The target is DNA-directed RNA polymerase subunit Rpo11.

Target sequence: MEMDILKDSKEEIEVEMESLTLVEILRVYLNKDSAVTFAAWKREHPTKKPILAVKTKGKSAKKALSDAVDAITKDLNKIEDDFKKLK

Starting antibody Fv, numbered sequentially along each chain: VH: EVQLVQSGAEVKKPGESLKISCKGSGYISPNDFDAWVRQMPGKGLEWMGMINIVYSDTRYSPSFQGQVTISADKSITTAYLQWSSLKASDTAMYYCAREQHDGYTLSIYWGQGTLVTVSS VL: DIVMTQTPLSSPVTLGQPASISCRSSQSDAEWQFEILVSWLQQRPGQPPRLLIYKTSNRFSGVPDRFSGSGAGTDFTLKISRVEAEDVGVYYCMQIQKDSDTFGGGTKVEIK

Predicted complex (target, then binder):
Amino acid sequence: MEMDILKDSKEEIEVEMESLTLVEILRVYLNKDSAVTFAAWKREHPTKKPILAVKTKGKSAKKALSDAVDAITKDLNKIEDDFKKLK
Amino acid sequence: EVQLVQSGAEVKKPGESLKISCKGSGYISPNDFDAWVRQMPGKGLEWMGMINIVYSDTRYSPSFQGQVTISADKSITTAYLQWSSLKASDTAMYYCAREQHDGYTLSIYWGQGTLVTVSS
Amino acid sequence: DIVMTQTPLSSPVTLGQPASISCRSSQSDAEWQFEILVSWLQQRPGQPPRLLIYKTSNRFSGVPDRFSGSGAGTDFTLKISRVEAEDVGVYYCMQIQKDSDTFGGGTKVEIK
């Protein structure tokens, strides 16, 4: 999974990413973080890569992205553990 | 729980200067912002601006830019709101509020308010 | 510039009956897929405001579960399932932005 950083400042980041699905999951998790004031994506055309934008207040935008990834990973680990109990 | 204690009520004349304060209890995080909010008699809430006390990062509403000064003293965890020359239209209740952004939780704690009366 | 519009301006309610307060945000963007999130404050007579709801639907600690928030797009609602005497006051919706906060005009809830 590749990403291309288009803007990078303390409280604002824009990244271009390969997966719209991953971008939408990130947007949902980012909006749960109280320090994230704006989490959004756009795509100029269905054949172009989506761009994710994050604005924060209180923590850095990079930290907010990292925290969102950690939260997604935690939820995926919980799903995996629950499937193990089905056996 | 955070407690914010504001300085006492003020009765002033037009043209006088004023500095009011908001002292917070407990540890202040680099992630916290202290806002000043005006409430004119019988009116709603107006956001004036905010400061990150740790970094002295100050941001103003366009309506209040150049009209007031927001500052802080990190060593005593205190934020300030200042006027260089008060007007009668500055008569209002002034609140401070601390926004804490902690994971998924937003906390907003409010001071008791400082009534400022400006009359000739 | 964001404008938060609240309705009604005043909501007289019989004790024990529900109250519903609406808030609309003017925020829009043609390019970005995003979510507007609002907070709700309560100001009892003679008191400072206090936080009730953040991120549209999350109840702040210590807030009774008769308060609930909902909404999507630009339209948001605060509901009080059964109004009690202590719920008299003015309610404000609020958006938090990176460089500013914006309040709605307020809605007065009173017992009739």
């Amino acid at each position: 999974m590749e990403m291309d950083i288009l803007k990078d400042s303390k409280e604002e980041i824009e990244v271009e990413m390969e997966s719209l699905t991953l971008v939408e999951i990130l947007r949902v998790y980012l909006n749960k973080d109280s320090a994230v004031t704006f989490a959004a994506w756009k795509r100029e055309h269905p054949t172009k890569k989506p761009i994710l934008a994050v604005k924060t207040k209180g923590k850095s935008a990079k930290k907010a992205l990292s925290d969102a990834v950690d939260a997604i990973t935690k939820d995926l680990n919980k799903i995996e553990d629950d499937f193990k109990k089905l056996k | 729980e955070v407690q914010l204690v504001q300085s006492g009520a003020e009765v002033k004349k037009p043209g006088e200067s004023l500095k009011i304060s908001c002292k917070g209890s407990g540890y202040i995080s680099p992630n916290d912002f202290d806002a000043w909010v005006r409430q004119m008699p019988g009116k709603g809430l107006e956001w004036m601006g905010m400061i990150n006390i740790v970094y002295s990062d100050t941001r103003y509403s366009p309506s209040f830019q150049g009209q007031v000064t927001i500052s802080a003293d990190k060593s005593i965890t205190t934020a300030y709101l200042q006027w260089s020359s008060l007007k009668a239209s500055d008569t209002a209740m002034y609140y401070c509020a601390r926004e804490q952004h902690d994971g998924y939780t937003l906390s907003i704690y409010w001071g008791q308010g400082t009534l400022v009366t400006v009359s000739s | 510039d964001i404008v938060m519009t609240q309705t009604p301006l005043s909501s007289p309610v019989t004790l024990g009956q529900p109250a519903s307060i609406s808030c609309r945000s003017s925020q829009s963007d043609a390019e970005w897929q995003f979510e507007i999130l609002v907070s709700w404050l309560q100001q009892r007579p003679g008191q400072p405001p206090r936080l009730l709801i953040y991120k549209t639907s999350n109840r702040f600690s210590g807030v009774p579960d008769r308060f609930s928030g909902s909404g999507a797009g630009t339209d948001f609602t605060l509901k009080i399932s059964r109004v009690e005497a202590e719920d008299v006051g003015v309610y404000y919706c609020m958006q938090i932005q990176k460089d500013s906060d914006t309040f709605g005009g307020g809605t007065k809830v009173e017992i009739k």

All structures and binding effects described here are inferred by computation rather than measured.

As a variant of the starting design, our first template, the combination of VH Y104W, VL F34L and VL E35R is predicted to be about equally effective. In CDR-H3, the tryptophan rests against target K32, whereas the tyrosine only grazes target S34. In CDR-L1, leucine keeps phenylalanine's hydrophobic contact with target F38 and A40, and VL 35 hardly engages the target with either charge. Opposing effects could be cancelling. The template stays.

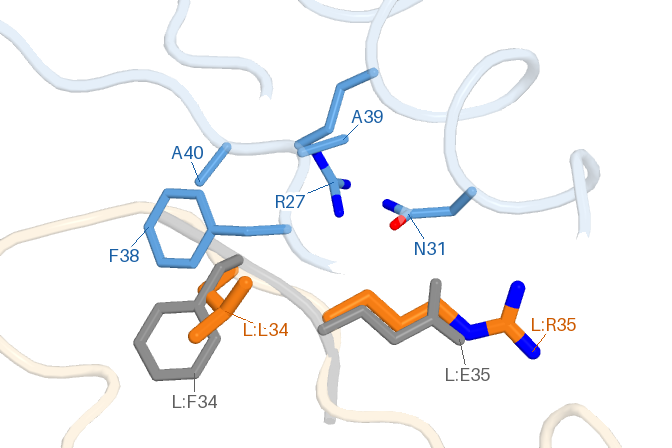
VL F34L and E35R near target R27, N31, F38 and A40, with old side chains gray, new ones orange and target residues blue. The close-ups each come from a single predicted structure, whose polar contacts are dashed; some don't hold up in repeat predictions, and the text doesn't count them.

Let's talk about VH R59G. It is predicted to hurt binding. This CDR-H2 arginine forms a salt bridge with target E11, and glycine has no side chain to offer in its place. Losing the charge pair probably outweighs the contacts gained elsewhere, and the arginine is kept.

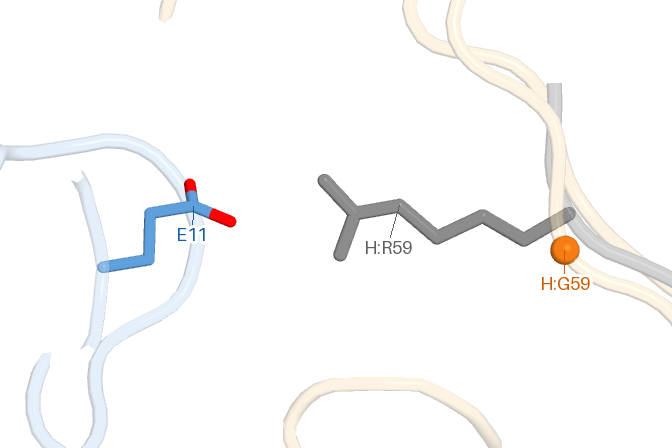
VH R59G beside target E11.

Here's what VL W32E does: it sharply lowers predicted affinity. The CDR-L1 tryptophan lies across the target's strands, touching E14, F38, A40, W41, K42, I51 and A53. With glutamate, the antibody cannot be placed reliably on the target. A smaller, charged side chain is presumably a poor cover for this largely nonpolar patch. The tryptophan stays.

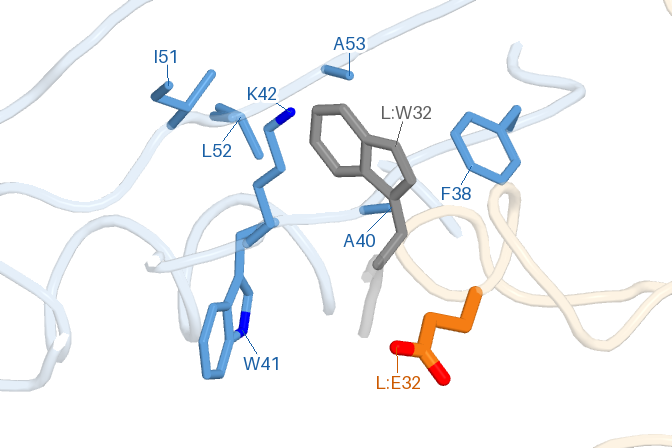
VL W32E overlaid on the template's pose, with target F38, A40, W41, K42, I51 and A53.

With VH F33W, VH T105I and VL L37E, the template becomes a much weaker binder in the prediction. VH 33 still leans on target K57, and VH 105 keeps its backbone hydrogen bond to target S34. Glutamate at VL 37, however, largely gives up leucine's contact with target N31, and VL K55 loses its hydrogen bond to the backbone of target V36. The new charge may be unsettling this region, but the trial isolates no substitution. None is kept.

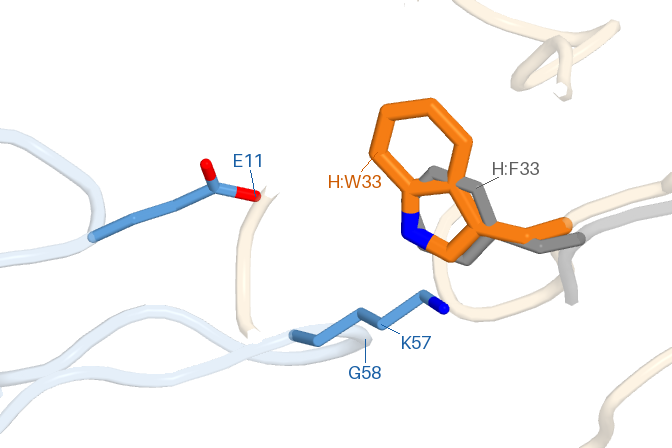
VH F33W near target E11, K57 and G58.

Consider VH F33D, VH Y104E and VL W32I together. They are predicted to hurt binding severely, and no dependable complex emerges. The aromatic rings that meet target K57, brush target S34 and cover the target's strands all go at once. Losing VL W32 is a plausible cause, although the new acids may contribute. The template is unchanged.

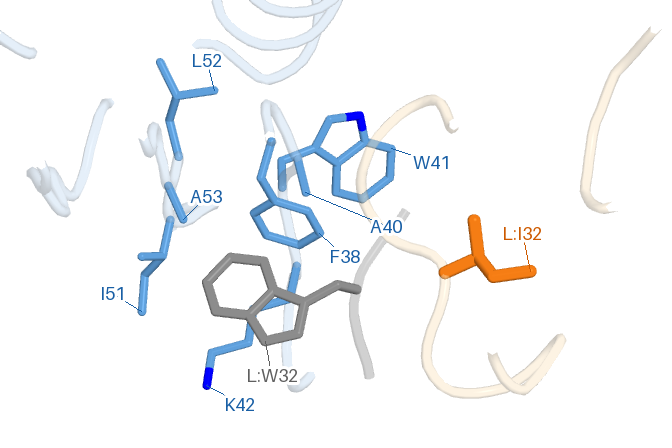
VL W32I overlaid on the template's pose, with target F38, A40, W41, K42, I51 and A53.

What does VH G103H do? It leaves predicted affinity about the same. This CDR-H3 position keeps its backbone-to-backbone hydrogen bond with target S34, while exchanging another bond to that serine for one to target D33. The trade appears even, and glycine remains.

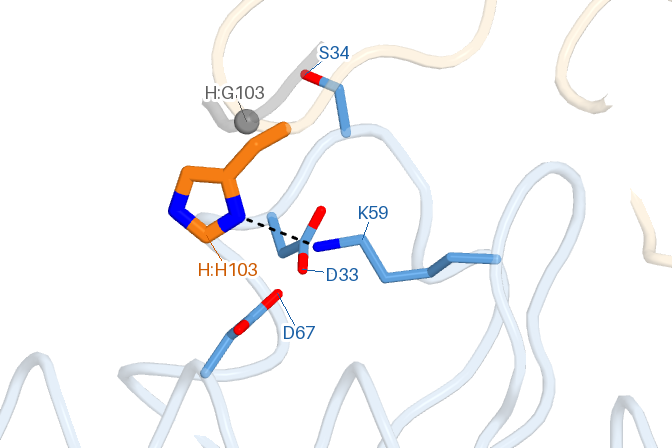
VH G103H among target D33, S34, K59 and D67.

As a variant of the template, the design with VH H101V, VH G103L and VL Q33K is a stronger predicted binder. Valine gives up histidine's hydrogen bond to target S34 and contact with target K57, settling against target S34, A35 and G58. Leucine preserves the backbone pairing with target S34 and reaches target D67.

The lysine holds target W41 as glutamine does and adds a salt bridge to target E24, though it sits near the positive target R27. Added nonpolar contact or the new charge pair could explain the gain. All three substitutions enter the template.

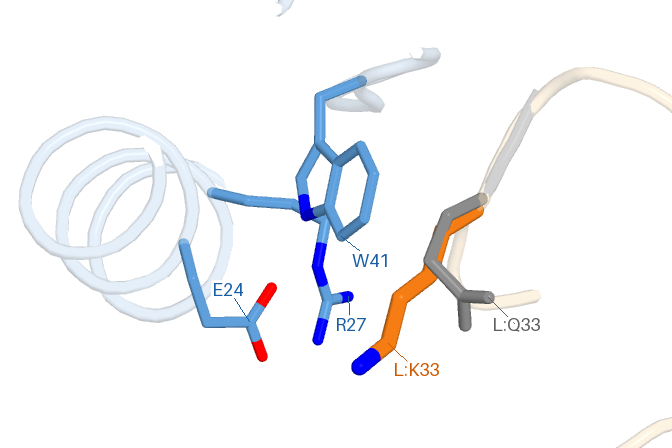
VL Q33K beside target E24, R27 and W41.

Let's turn to VH Y104L. It hurts predicted binding greatly. In the current template, this tyrosine lies against target K32 and D33, a fuller role than it has in the starting design. Leucine retains the backbone hydrogen bond to target S34 but loses that packing, suggesting that the ring's reach and flat face matter. Tyrosine stays.

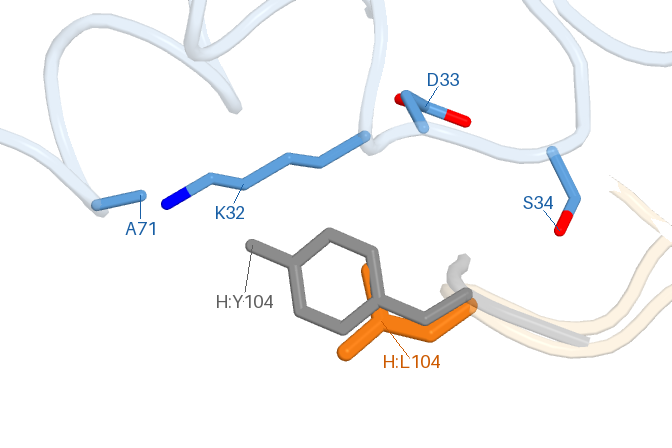
VH Y104L near target K32, D33, S34 and A71.

Here's what VH N31S, VL K33M and VL Q97L do together: they lower computed affinity. The CDR-H1 serine still touches target G58. Methionine keeps hold of target W41 but cannot form the salt bridge with target E24, and in CDR-L3, VL 97 loses its backbone hydrogen bond to target K57. Either polar loss could matter, and the set is not carried forward.

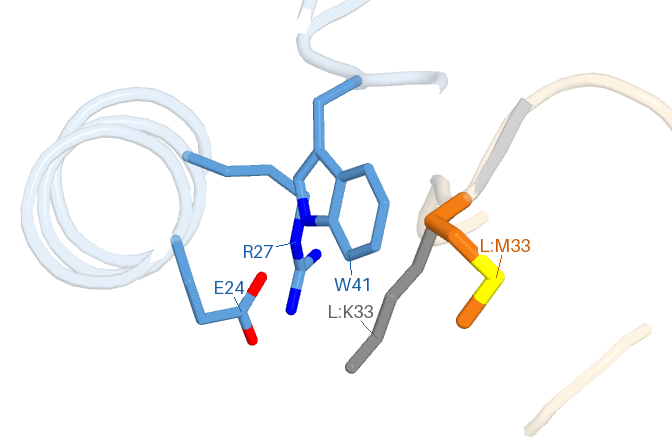
VL K33M beside target E24, R27 and W41.

With VL E35D, the template becomes a stronger binder in the model. The glutamate only skims target R27, N31 and A39, whereas aspartate makes a salt bridge with target R27 and a hydrogen bond to target N31. The charge is identical, so the likely benefit is geometric: a side chain shorter by one carbon puts the carboxylate where the target's helix can use it. VL D35 joins the template.

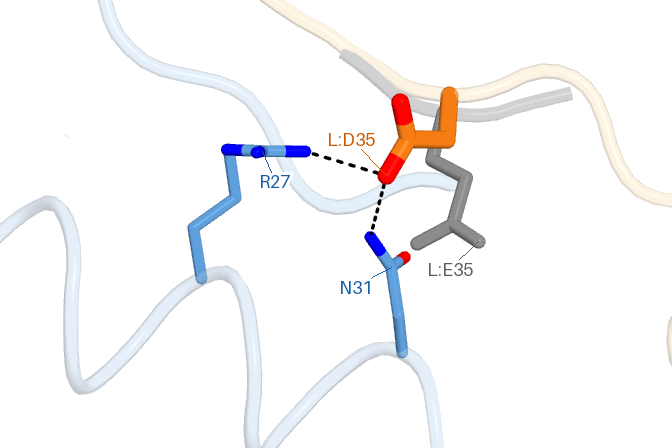
VL E35D with target R27 and N31.

Now take VH V101Y. It makes little difference to predicted binding. Tyrosine keeps valine's contacts with target S34, A35 and G58 and extends to target K57. Around it, VH D102 gains a backbone hydrogen bond to the target while VH Y104 and VL Q97 lose theirs, which may offset the extra packing. Valine is retained.

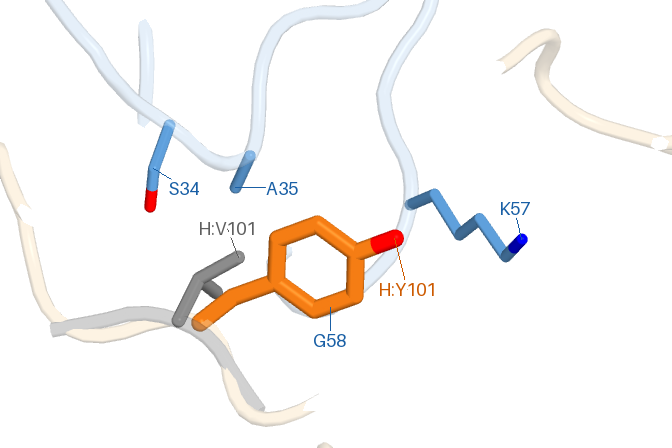
VH V101Y against target S34, A35, K57 and G58.

Here's what VL K33Y does: it raises predicted affinity. Both residues lie against target R27 and W41 and pair with the backbone of that tryptophan. Tyrosine forfeits the salt bridge to target E24 but removes a positive charge from beside target R27, and neighbouring VL W32 picks up contact with target F38. A neutral ring probably suits the flat arginine and tryptophan side chains well enough to outweigh the lost bridge. The template takes VL Y33.

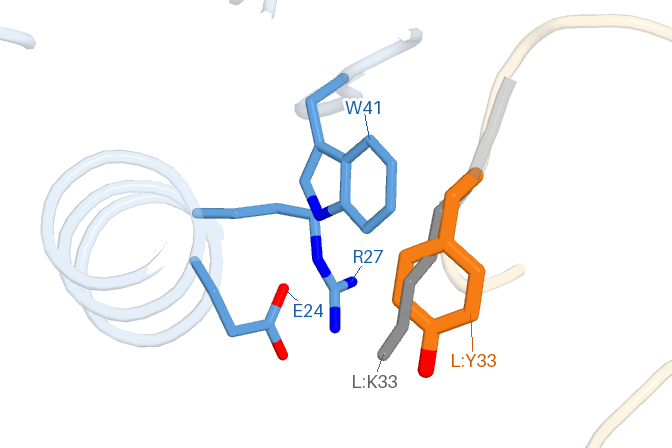
VL K33Y beside target E24, R27 and W41.

The variant carrying VH L103I, VH Y104R and VL Y33D is computed to be a far weaker binder than the template. Its placement is too uncertain to read new contacts. It removes the rings that meet target K32 and D33 on one side and target R27 and W41 on the other, and adds branching next to the backbone that pairs with target S34. Any of these could contribute, and all are set aside.

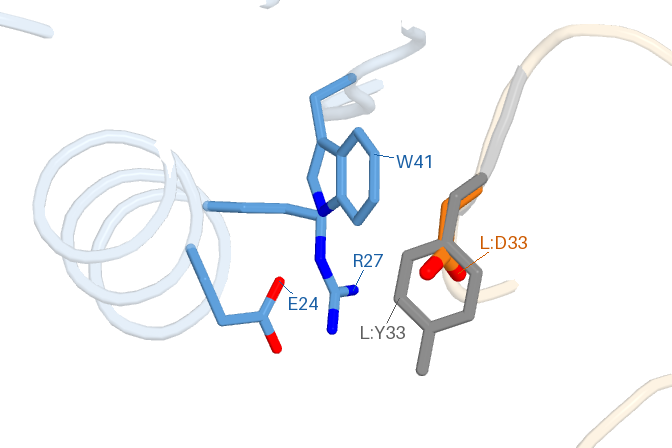
VL Y33D with target E24, R27 and W41.

Let's talk about VL L37F. It leaves expected binding essentially unchanged. Leucine and phenylalanine both rest on target N31, and the larger ring finds no additional partner. The template keeps leucine.

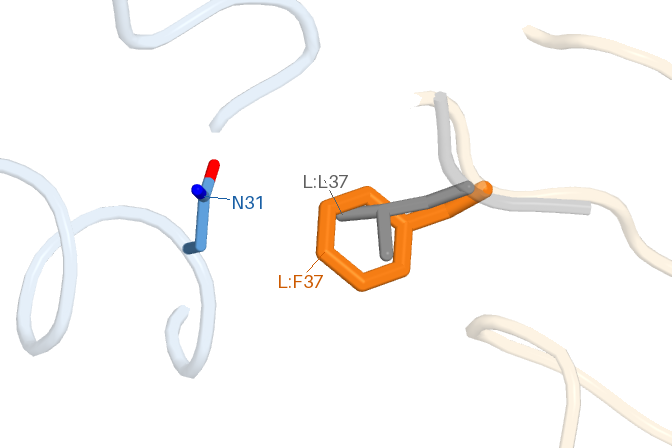
VL L37F next to target N31.

What does VH T105I do alone? It keeps modelled affinity about level. The hydrogen bond to target S34 comes from this residue's backbone, so either side chain can support it. This suggests that the earlier loss with VH F33W and VL L37E owes more to one or both of those substitutions, though the template has since changed. Threonine stays.

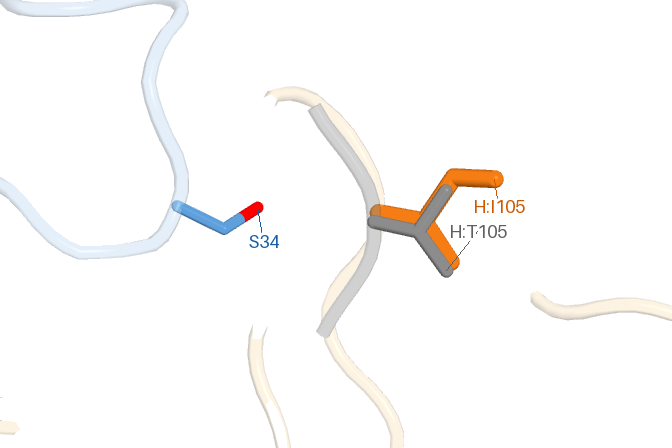
VH T105I next to target S34.

As a variant of the template, VL Q97S is a weaker predicted binder. Its backbone hydrogen bond to target K57 disappears, and adjacent VL K98 loses both its contact with target E11 and its backbone bond to target T37. The bond to target K57 is also missing in the trial with leucine here, so glutamine may hold CDR-L3 in shape. It is retained.

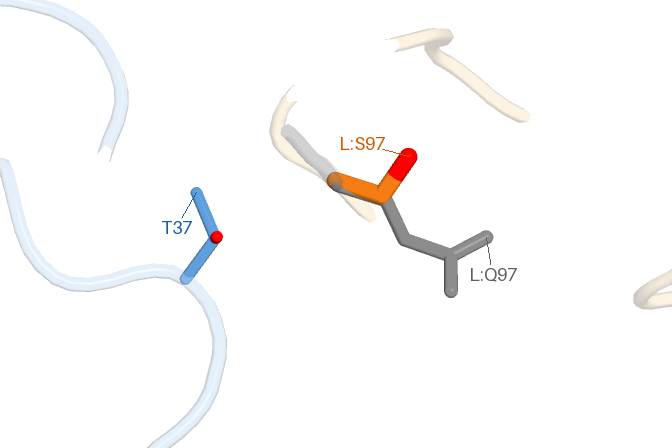
VL Q97S near target T37.

Consider VL F34W. It is predicted to hurt binding severely. Phenylalanine fits against target F38 and A40, but with tryptophan no trustworthy bound arrangement is found. Leucine keeps those contacts in the first trial, so excess bulk is a reasonable guess, though there are no new contacts to confirm it. Phenylalanine stays.

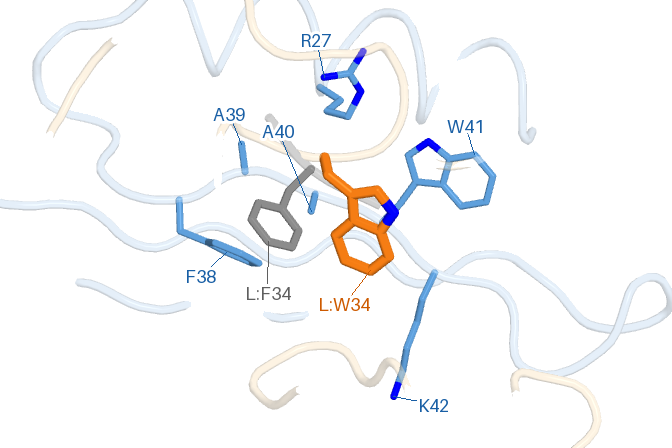
VL F34W among target R27, F38, A39, A40, W41 and K42.

The best design overall carries VH H101V, VH G103L, VL Q33Y and VL E35D relative to the start. It is predicted to bind far better, with a confidently modelled interface.

Final sequence: VH: EVQLVQSGAEVKKPGESLKISCKGSGYISPNDFDAWVRQMPGKGLEWMGMINIVYSDTRYSPSFQGQVTISADKSITTAYLQWSSLKASDTAMYYCAREQVDLYTLSIYWGQGTLVTVSS VL: DIVMTQTPLSSPVTLGQPASISCRSSQSDAEWYFDILVSWLQQRPGQPPRLLIYKTSNRFSGVPDRFSGSGAGTDFTLKISRVEAEDVGVYYCMQIQKDSDTFGGGTKVEIK

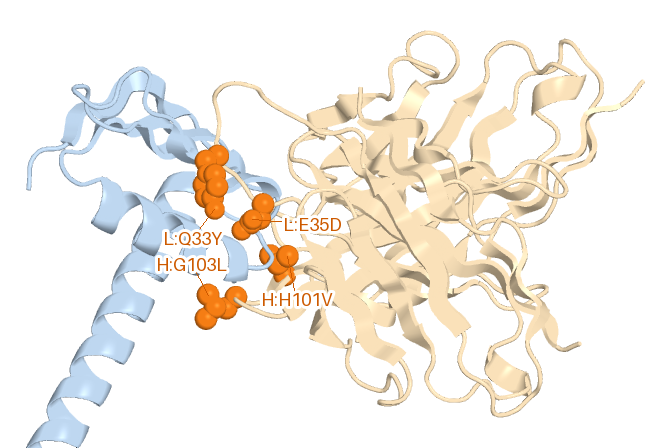
The whole final complex, with the target pale blue, the binder pale orange and side chains that differ from the start as orange spheres.

Against this target, the predictions favor a CDR-L1 that covers the strands with well-fitted rings: tryptophan at VL 32, tyrosine at VL 33 against target R27 and W41, and phenylalanine at VL 34. Beside them, aspartate at VL 35 pairs with target R27 better than glutamate does.

In CDR-H3, they favor backbone hydrogen bonds to target S34, with tyrosine at VH 104 against target K32 and D33. VH 101, 103 and 105 are more permissive, and the benefit of VH V101 and L103 is seen only as part of a combination. Around the target's E11 and K57 loops, the predictions favor keeping VH R59 for its salt bridge and VL Q97 for its apparent support of the backbone. VH E99 and VL D101 also pair with target K57, though no trial varies them.

The changes to avoid, on these predictions, are an acid at VL 32, a bulkier ring at VL 34, and removal of the VH 104 ring, the VH 59 arginine or the VL 97 glutamine. Acids at VH 33, VH 104, VL 33 and VL 37 are also suspect, but each appears only alongside other substitutions.